Biochemist: The target is a cyclase/dehydrase from Mycobacteriaceae: MAITEVREVTIEATPDEVMSVLVDMESLPQWSSAHQEIDILERDAEGRPTRARQVVKIVGVSDEQVLEYVFDDGGVSWTLVSSGQQRAQRGRYTLTPHGDASTLVRFELTVDLIAPLPGFLIRQGAKGLMDTATKGLRKRTLEVKRA

The starting nanobody, numbered sequentially, is: EVQLVESGGGLVQPGGSLRLSCAASGRTSIINAMAWYRQAPGKGRELVAGIANSGEIDYADSVKGRFTISRDNAKNTLYLQMNSLRPEDTAVYYCVAIRVIYPGDNETDFSLILYWGQGTLVTVSS

Folding the sequences together gives this model.
Amino acid sequence: MAITEVREVTIEATPDEVMSVLVDMESLPQWSSAHQEIDILERDAEGRPTRARQVVKIVGVSDEQVLEYVFDDGGVSWTLVSSGQQRAQRGRYTLTPHGDASTLVRFELTVDLIAPLPGFLIRQGAKGLMDTATKGLRKRTLEVKRA
Amino acid sequence: EVQLVESGGGLVQPGGSLRLSCAASGRTSIINAMAWYRQAPGKGRELVAGIANSGEIDYADSVKGRFTISRDNAKNTLYLQMNSLRPEDTAVYYCVAIRVIYPGDNETDFSLILYWGQGTLVTVSS
């Protein structure tokens, strides 16, 4: 059963400032409770991650996943390469300039879990993931901007 | 620390009805949701229906309109009313209690523990 979630947040930072946080995947465990370990496996010519191994917790279930990333002018997309607890995953951050020095961030995530759980528990756990992916990103971006 | 006892299984004809019960005891205050799962011969366990402490309910598509999950909070008892039964509903039915554990104050950092009953057999056959 696939779960699809979409969330938006406005971040008081430029698209380049938001992108700098997204590229810095090794810092995810510092600000994302869903991410326990990150190991960058491959990078593109610009040094941006294209493949990473991650230890994560999804809807209360620990998993080890490998994601493949593609960075473009408007954001980053990824798909699942391998996992112990998921059949599939796709996601994207889309960054759109929003007025003076702000960015509208759209986060989309589709996850197909192997383990059958009641939908209300999946939605509850997905709320936490979506909050981290949007509100958490905003908080982290503003912290980095002020440093 | 949570004990679950299912009852109400048995043999029933196609088109018939059956009501499953699950009595929860022990540390029932830690339970955040309850559910019915089933396992047919040669298949994996599948979710049949779930009910949160909030009252939110989910059903598998295969049982929508035929099965009704309910809970009596005063008795710590979970029910599954099964109507219009079909041979493909034949399975061992499991009562499950679900605990959500928060190691800190962060609602986004939690773990699930599932407590399983022993199961009750439902056979739908002529």
């Amino acid at each position: 059963m696939a779960i699809t979630e979409v969330r938006e947040v406005t971040i008081e930072a430029t698209p380049d400032e938001v992108m700098s946080v997204l590229v810095d995947m090794e810092s995810l465990p510092q600000w994302s409770s869903a991410h326990q370990e990150i190991d960058i496996l491959e990078r593109d010519a610009e040094g941006r991650p294209t493949r990473a191994r991650q230890v994560v917790k999804i809807v209360g279930v620990s998993d080890e996943q490998v994601l493949e990333y593609v960075f473009d002018d408007g954001g980053v997309s990824w798909t699942l390469v391998s996992s112990g607890q998921q059949r599939a995953q796709r996601g994207r951050y889309t960054l759109t300039p929003h007025g003076d020095a702000s960015t509208l961030v759209r986060f989309e995530l589709t996850v197909d879990l192997i383990a059958p759980l009641p939908g209300f528990l999946i939605r509850q756990g997905a709320k936490g993931l979506m909050d981290t992916a949007t509100k958490g990103l905003r908080k982290r971006t503003l912290e980095v901007k002020r440093a | 620390e949570v004990q679950l006892v299912e009852s109400g299984g048995g043999l029933v004809q196609p088109g018939g009805s059956l009501r499953l019960s699950c009595a929860a005891s022990g540390r029932t205050s830690i339970i955040n949701a309850m559910a019915w799962y089933r396992q047919a011969p040669g298949k994996g366990r599948e979710l049949v229906a779930g009910i949160a402490n909030s009252g939110e309910i989910d059903y598998a598509d295969s049982v929508k309109g035929r099965f009704t999950i309910s809970r009596d909070n005063a008795k710590n008892t979970l029910y599954l009313q099964m109507n219009s039964l079909r041979p493909e509903d034949t399975a061992v039915y499991y009562c499950v209690a679900i605990r959500v554990i928060y190691p800190g104050d962060n609602e986004t950092d939690f773990s699930l523990i599932l407590y399983w009953g022993q199961g009750t057999l439902v056979t739908v056959s002529s």

Structural biologist: Every structure and outcome here is a computed prediction, not a laboratory measurement.

Biochemist: In the binder, CDR2 Glu56 touches target Phe120 and salt-bridges Arg123, while CDR3 Pro103 has no steady partner. Would p.Glu56Arg/p.Pro103Glu raise or lower binding?

Structural biologist: Neither; predicted binding is about unchanged. Arg56 still touches target Phe120 despite the like charge of Arg123, and Glu103 grazes target Lys57. The salt bridge seems dispensable.

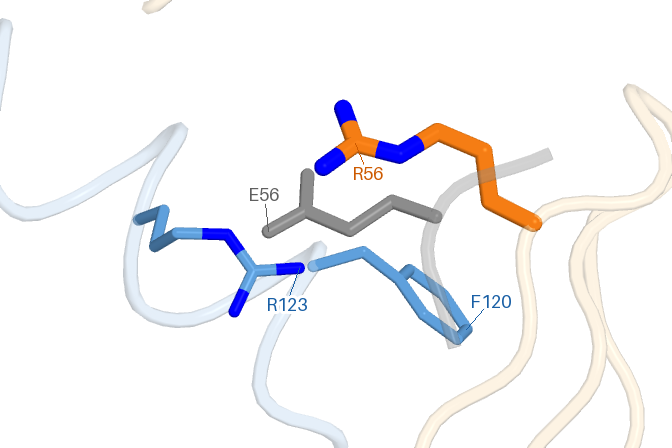
Position 56 before (gray) and after (orange) p.Glu56Arg, with target Phe120 and Arg123 in blue. Here and below, any dashes link polar atoms that lie close in one sampled model; some don't hold up in repeat predictions, and the text doesn't count them.

Biochemist: Ile113 in CDR3 makes no lasting contact. Does p.Glu56Arg/p.Ile113Lys improve the starting design, or is it a liability?

Structural biologist: It's predicted to be neutral. Arg56 sits as in the previous mutant, and Lys113 finds no partner, which may explain the tolerance.

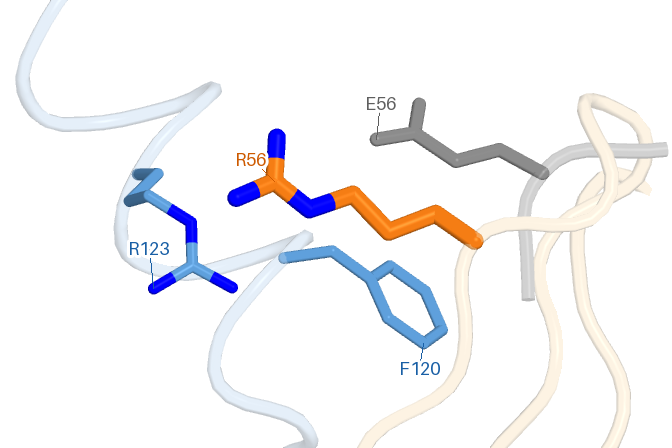
Mutation p.Glu56Arg beside target Phe120 and Arg123.

Biochemist: In CDR3, Asn106 brushes target Ser33, and Ser111 brushes target Lys57 and Gly60. Would p.Asn106Asp/p.Ser111Asp be preferred?

Structural biologist: No, neither design is expected to bind better. Asp106 hydrogen-bonds to target Ser33 and Thr132, while Asp111 stays peripheral. The added contacts bring no evident benefit.

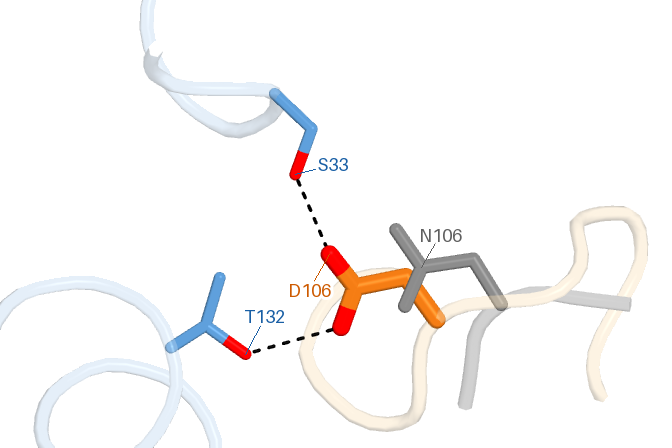
Mutation p.Asn106Asp with target Ser33 and Thr132.

Biochemist: CDR2 Ser54 lacks a steady contact; CDR3 Thr108 hydrogen-bonds to target Ser33 and rests against Gly128. Does binding rise after p.Ser54Asn/p.Thr108Gly?

Structural biologist: No, modelled binding stays flat, so the starting design remains the current lead. Asn54 is unengaged and Gly108 only skims the target helix. New packing by binder Phe110 and Leu112 may compensate.

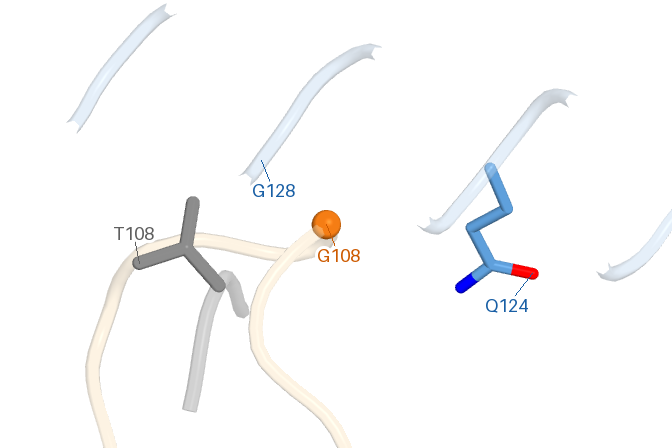
Mutation p.Thr108Gly near target Gln124 and Gly128, with the old binder overlaid on the new pose.

Biochemist: CDR1 Ala33 touches target Phe120, while binder Pro103 and Ser111 make little or no contact. Would p.Ala33Val/p.Pro103Leu/p.Ser111Leu raise or lower binding?

Structural biologist: Raise it, the prediction says, making this the current lead. Val33 keeps the contact with target Phe120, and both leucines lie against target Lys57, plausibly covering its hydrocarbon stem. No single mutation can take the credit.

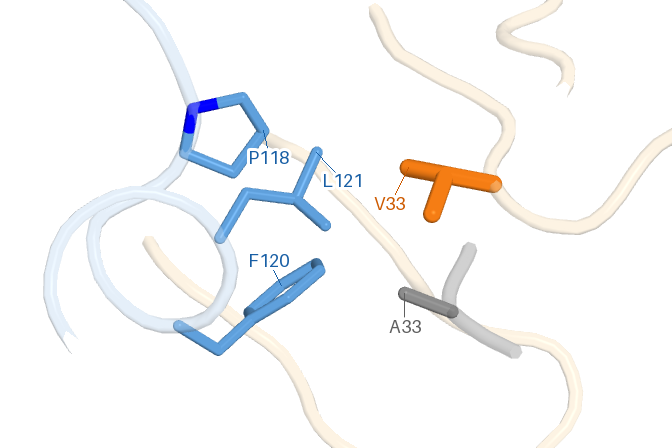
Mutation p.Ala33Val with target Pro118, Phe120 and Leu121.

Biochemist: Thr108 now contacts target Gln124 and Lys127, and its neighbour Asp109 salt-bridges target Lys57. Is p.Thr108Gly/p.Asp109Phe an improvement or a liability?

Structural biologist: A predicted liability. Gly108 hardly reaches the helix, and Phe109 settles against target Ala34, Gly128 and Leu129. Since glycine is tolerated in an earlier mutant, losing the salt bridge is the likelier cause.

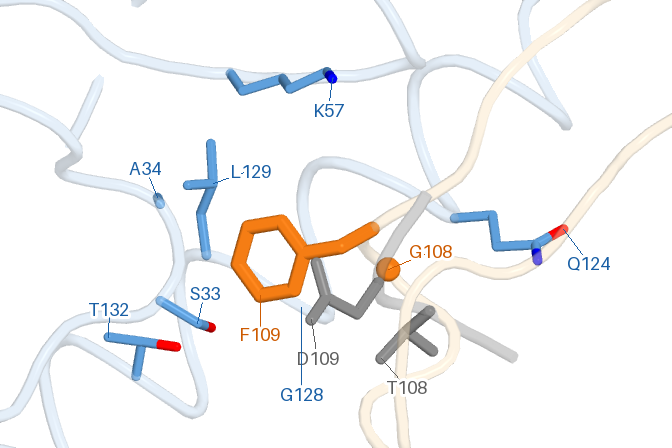
Mutations p.Thr108Gly/p.Asp109Phe amid target Ala34, Lys57, Gln124, Gly128 and Leu129.

Biochemist: CDR2 Asp58 hydrogen-bonds to target Gly119's backbone and touches Phe120; CDR3 Ile98 meets target Pro118 and Leu121. Would p.Asp58Ile/p.Ile98Trp be preferred?

Structural biologist: No, the current lead is predicted to bind far better. The mutant cannot be placed reliably. Tryptophan may be too bulky here, and isoleucine cannot supply aspartate's hydrogen bond.

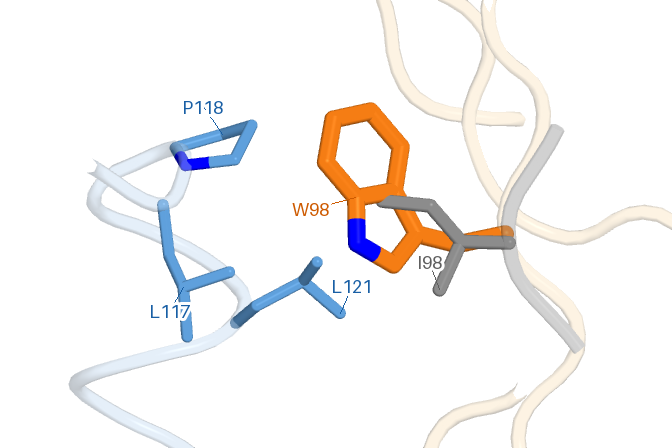
Mutation p.Ile98Trp with target Leu117, Pro118 and Leu121.

Biochemist: CDR2 Gly50 grazes target Pro118 and Phe120, and binder Ile113 remains unengaged. Does binding rise after p.Gly50Gln/p.Ile113Thr?

Structural biologist: Yes, computed binding rises, and both mutations carry forward. Gln50 reaches target Pro118, perhaps filling space that glycine leaves empty; Thr113 has no steady contact. Binder Val100 and Phe110 gain packing against target Leu121, while Glu56 loses its salt bridge.

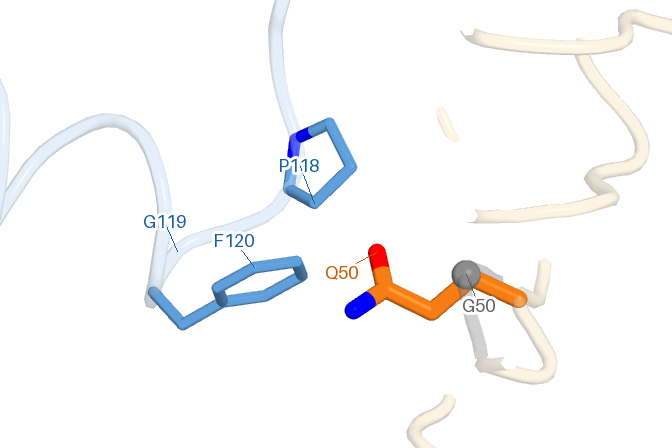
Mutation p.Gly50Gln beside target Pro118, Gly119 and Phe120.

Biochemist: In CDR3, Tyr102 brushes target Gln124, while Leu103 and Leu111 lean on target Lys57. Would p.Tyr102Gln/p.Leu103Val/p.Leu111Ile raise or lower binding?

Structural biologist: Lower it sharply, by prediction, leaving no dependable pose. Valine and isoleucine branch near the backbone and might fit poorly around the lysine, though losing tyrosine could also matter.

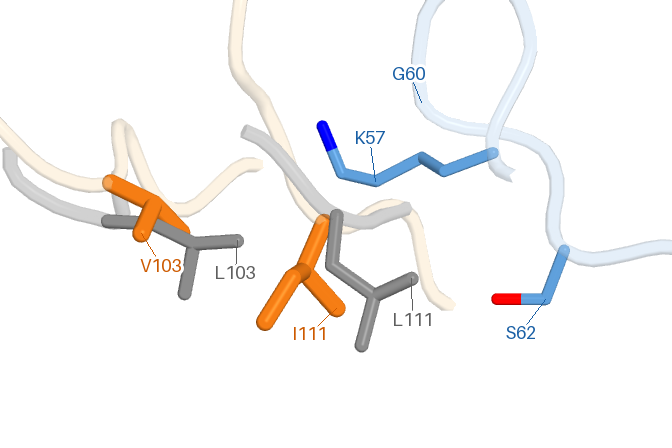
Mutations p.Leu103Val/p.Leu111Ile overlaid on the earlier pose, with target Lys57, Gly60 and Ser62.

Biochemist: Binder Asp109 and Leu111 both engage target Lys57. Does p.Asp109Ala/p.Leu111Ile help or hurt?

Structural biologist: It hurts predicted binding badly, and the placement becomes uncertain. Alanine cannot pair with lysine's charge, but Ile111 also appears in the previous mutant, so either could be responsible.

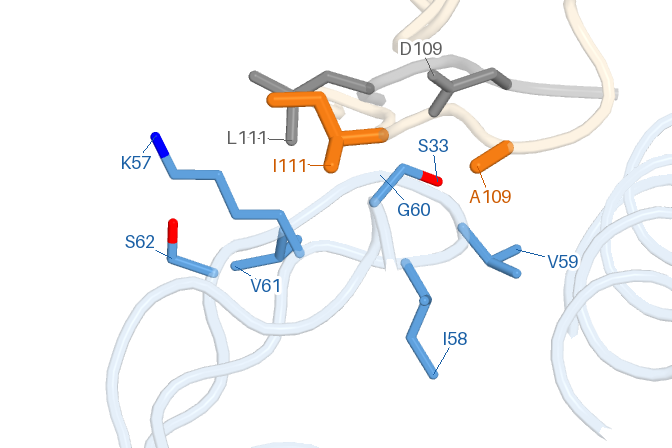
Mutations p.Asp109Ala/p.Leu111Ile with target Ser33 and Lys57 through Ser62.

Biochemist: Gln50 rests on target Pro118, and Thr108 on target Gln124, Lys127 and Gly128. Would p.Gln50Gly/p.Thr108Ser be preferred?

Structural biologist: No, the current lead is expected to bind much better. Gly50 merely grazes target Phe120, and Ser108 hydrogen-bonds to the target backbone at Gln124 and Gly128. Binder Val100 and Phe110 lose their packing on target Leu121, suggesting that snug contact matters more than these hydrogen bonds.

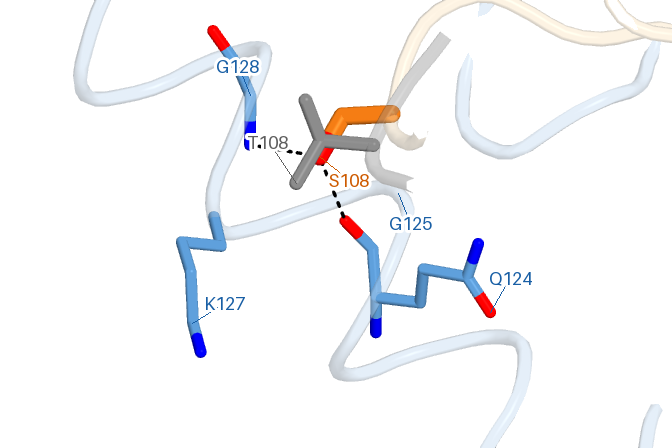
Mutation p.Thr108Ser with target Gln124, Gly125, Lys127 and Gly128.

Biochemist: Thr108 lies along that helix, and CDR3 Phe110 contacts target Val59, Gly60, Leu121, Gln124 and Gly125. Does binding rise after p.Thr108Tyr/p.Phe110Gln?

Structural biologist: No, modelled binding falls steeply, and no trustworthy pose emerges. Glutamine probably cannot replace a ring bridging the target's loop and helix, and tyrosine may crowd the helix.

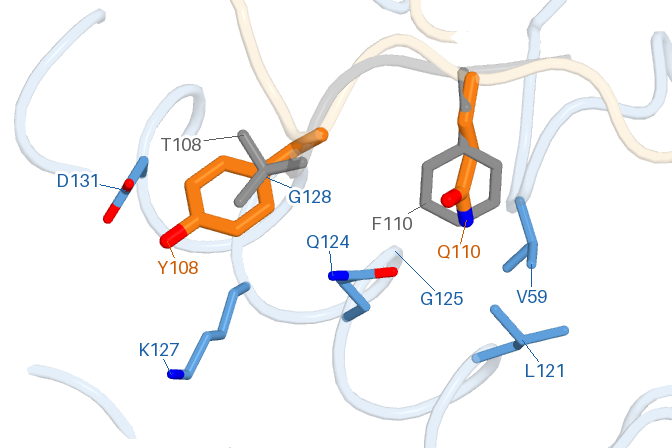
Mutations p.Thr108Tyr/p.Phe110Gln amid target Val59, Leu121, Gln124, Gly125 and Gly128.

Biochemist: In CDR3, Val100 contacts target Leu121, and Glu107 skims target Gln124. Would p.Val100Ile/p.Glu107Asn raise or lower binding?

Structural biologist: It's predicted to raise it, and this becomes the current lead. Ile100 spans target Phe120 and Leu121, while Asn107 settles against target Gln124. Longer hydrophobic reach and a compact, neutral amide could each contribute.

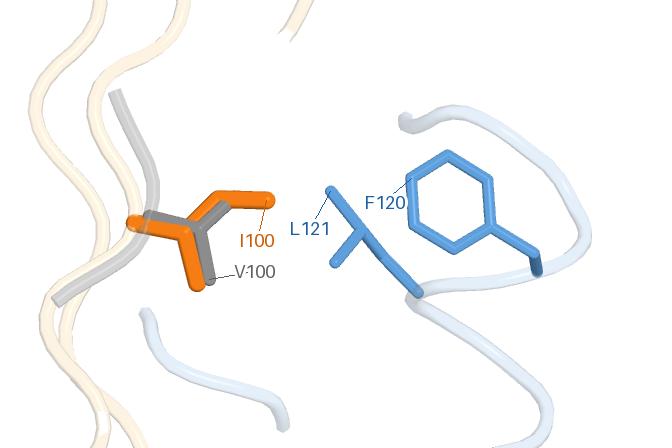
Mutation p.Val100Ile with target Phe120 and Leu121.

Biochemist: Leu103 now only grazes target Lys57, Asn107 touches target Gln124, and Thr108 meets target Lys127 and Gly128. Is p.Leu103Pro/p.Asn107Glu/p.Thr108Ser an improvement or a liability?

Structural biologist: A large predicted liability. Pro103 disengages, Glu107 scarcely reaches target Gln124, and Ser108 hydrogen-bonds to that residue's backbone. Lost packing may be responsible. Serine again accompanies a large drop, but the earlier tolerance of Gly108 argues against threonine being indispensable.

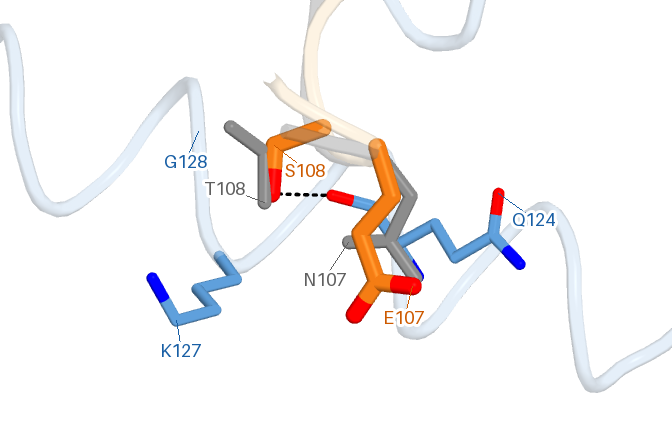
Mutations p.Asn107Glu/p.Thr108Ser beside target Gln124, Lys127 and Gly128.

Biochemist: Ile98 touches target Pro118, and Asp109 pairs with target Lys57. CDR3 Leu112 contacts target Leu117 and Leu121 and shares a backbone hydrogen bond with Gly60. Would p.Ile98Leu/p.Asp109Phe/p.Leu112Asp be preferred?

Structural biologist: No, predictions strongly favor the current lead. The mutant has no convincing placement, plausibly because it sacrifices the salt bridge and puts a charge against hydrophobic side chains.

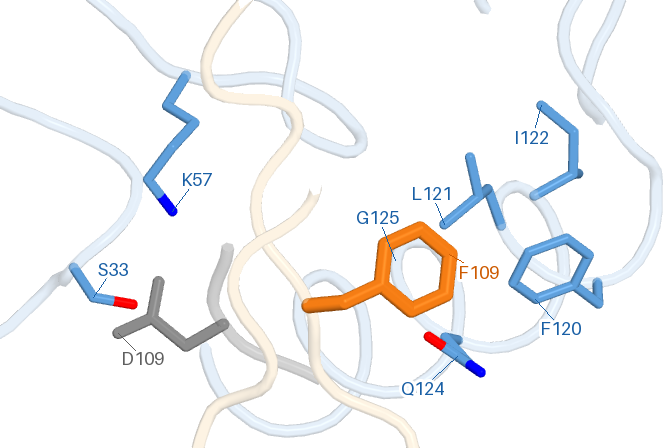
Mutation p.Asp109Phe overlaid on the earlier pose, with target Ser33, Lys57, Leu121 and Gln124.

Biochemist: Tyr102 now hydrogen-bonds to target Gln124, and Phe110 still bridges the target's loop and helix. Does binding rise after p.Tyr102Pro/p.Phe110Glu?

Structural biologist: No, computed binding falls greatly, with the pose unresolved. Glutamate probably suits the ring's largely nonpolar site poorly, while proline lacks tyrosine's hydroxyl and may distort CDR3.

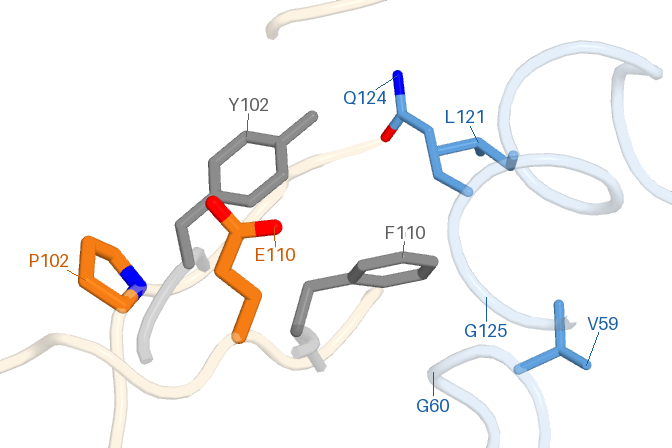
Mutations p.Tyr102Pro/p.Phe110Glu overlaid on the earlier pose, with target Val59, Gly60, Leu121, Gln124 and Gly125.

Biochemist: Which design is best overall?

Structural biologist: The one carrying p.Ala33Val/p.Gly50Gln/p.Val100Ile/p.Pro103Leu/p.Glu107Asn/p.Ser111Leu/p.Ile113Thr. Its interface is confidently modelled, and it is predicted to bind far better than the start: EVQLVESGGGLVQPGGSLRLSCAASGRTSIINVMAWYRQAPGKGRELVAQIANSGEIDYADSVKGRFTISRDNAKNTLYLQMNSLRPEDTAVYYCVAIRIIYLGDNNTDFLLTLYWGQGTLVTVSS

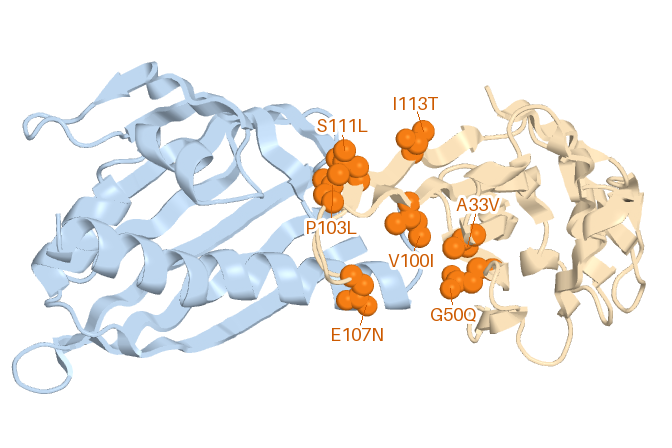
The final complex, with the target pale blue, the binder pale orange and its changed side chains as orange spheres.

Biochemist: What does this target want from a binder?

Structural biologist: The predictions favor close, mostly hydrophobic packing over target Pro116 through Leu121. Framework Tyr37 and Leu47 supply it alongside binder Val33, Gln50, Ile98, Ile100, Leu112 and Leu114. They also favor aromatic Phe110 between the target's loop and helix, acidic Asp109 and aliphatic Leu111 at target Lys57, and uncharged Tyr102, Asn107 and Thr108 along the target helix. Charge at binder position 56 seems to matter little.

They disfavor polar replacements at binder positions 110 and 112, extra bulk at 98, isoleucine at 111, serine at 108 and losing Asp109, although each warning rests on mutations made in combination.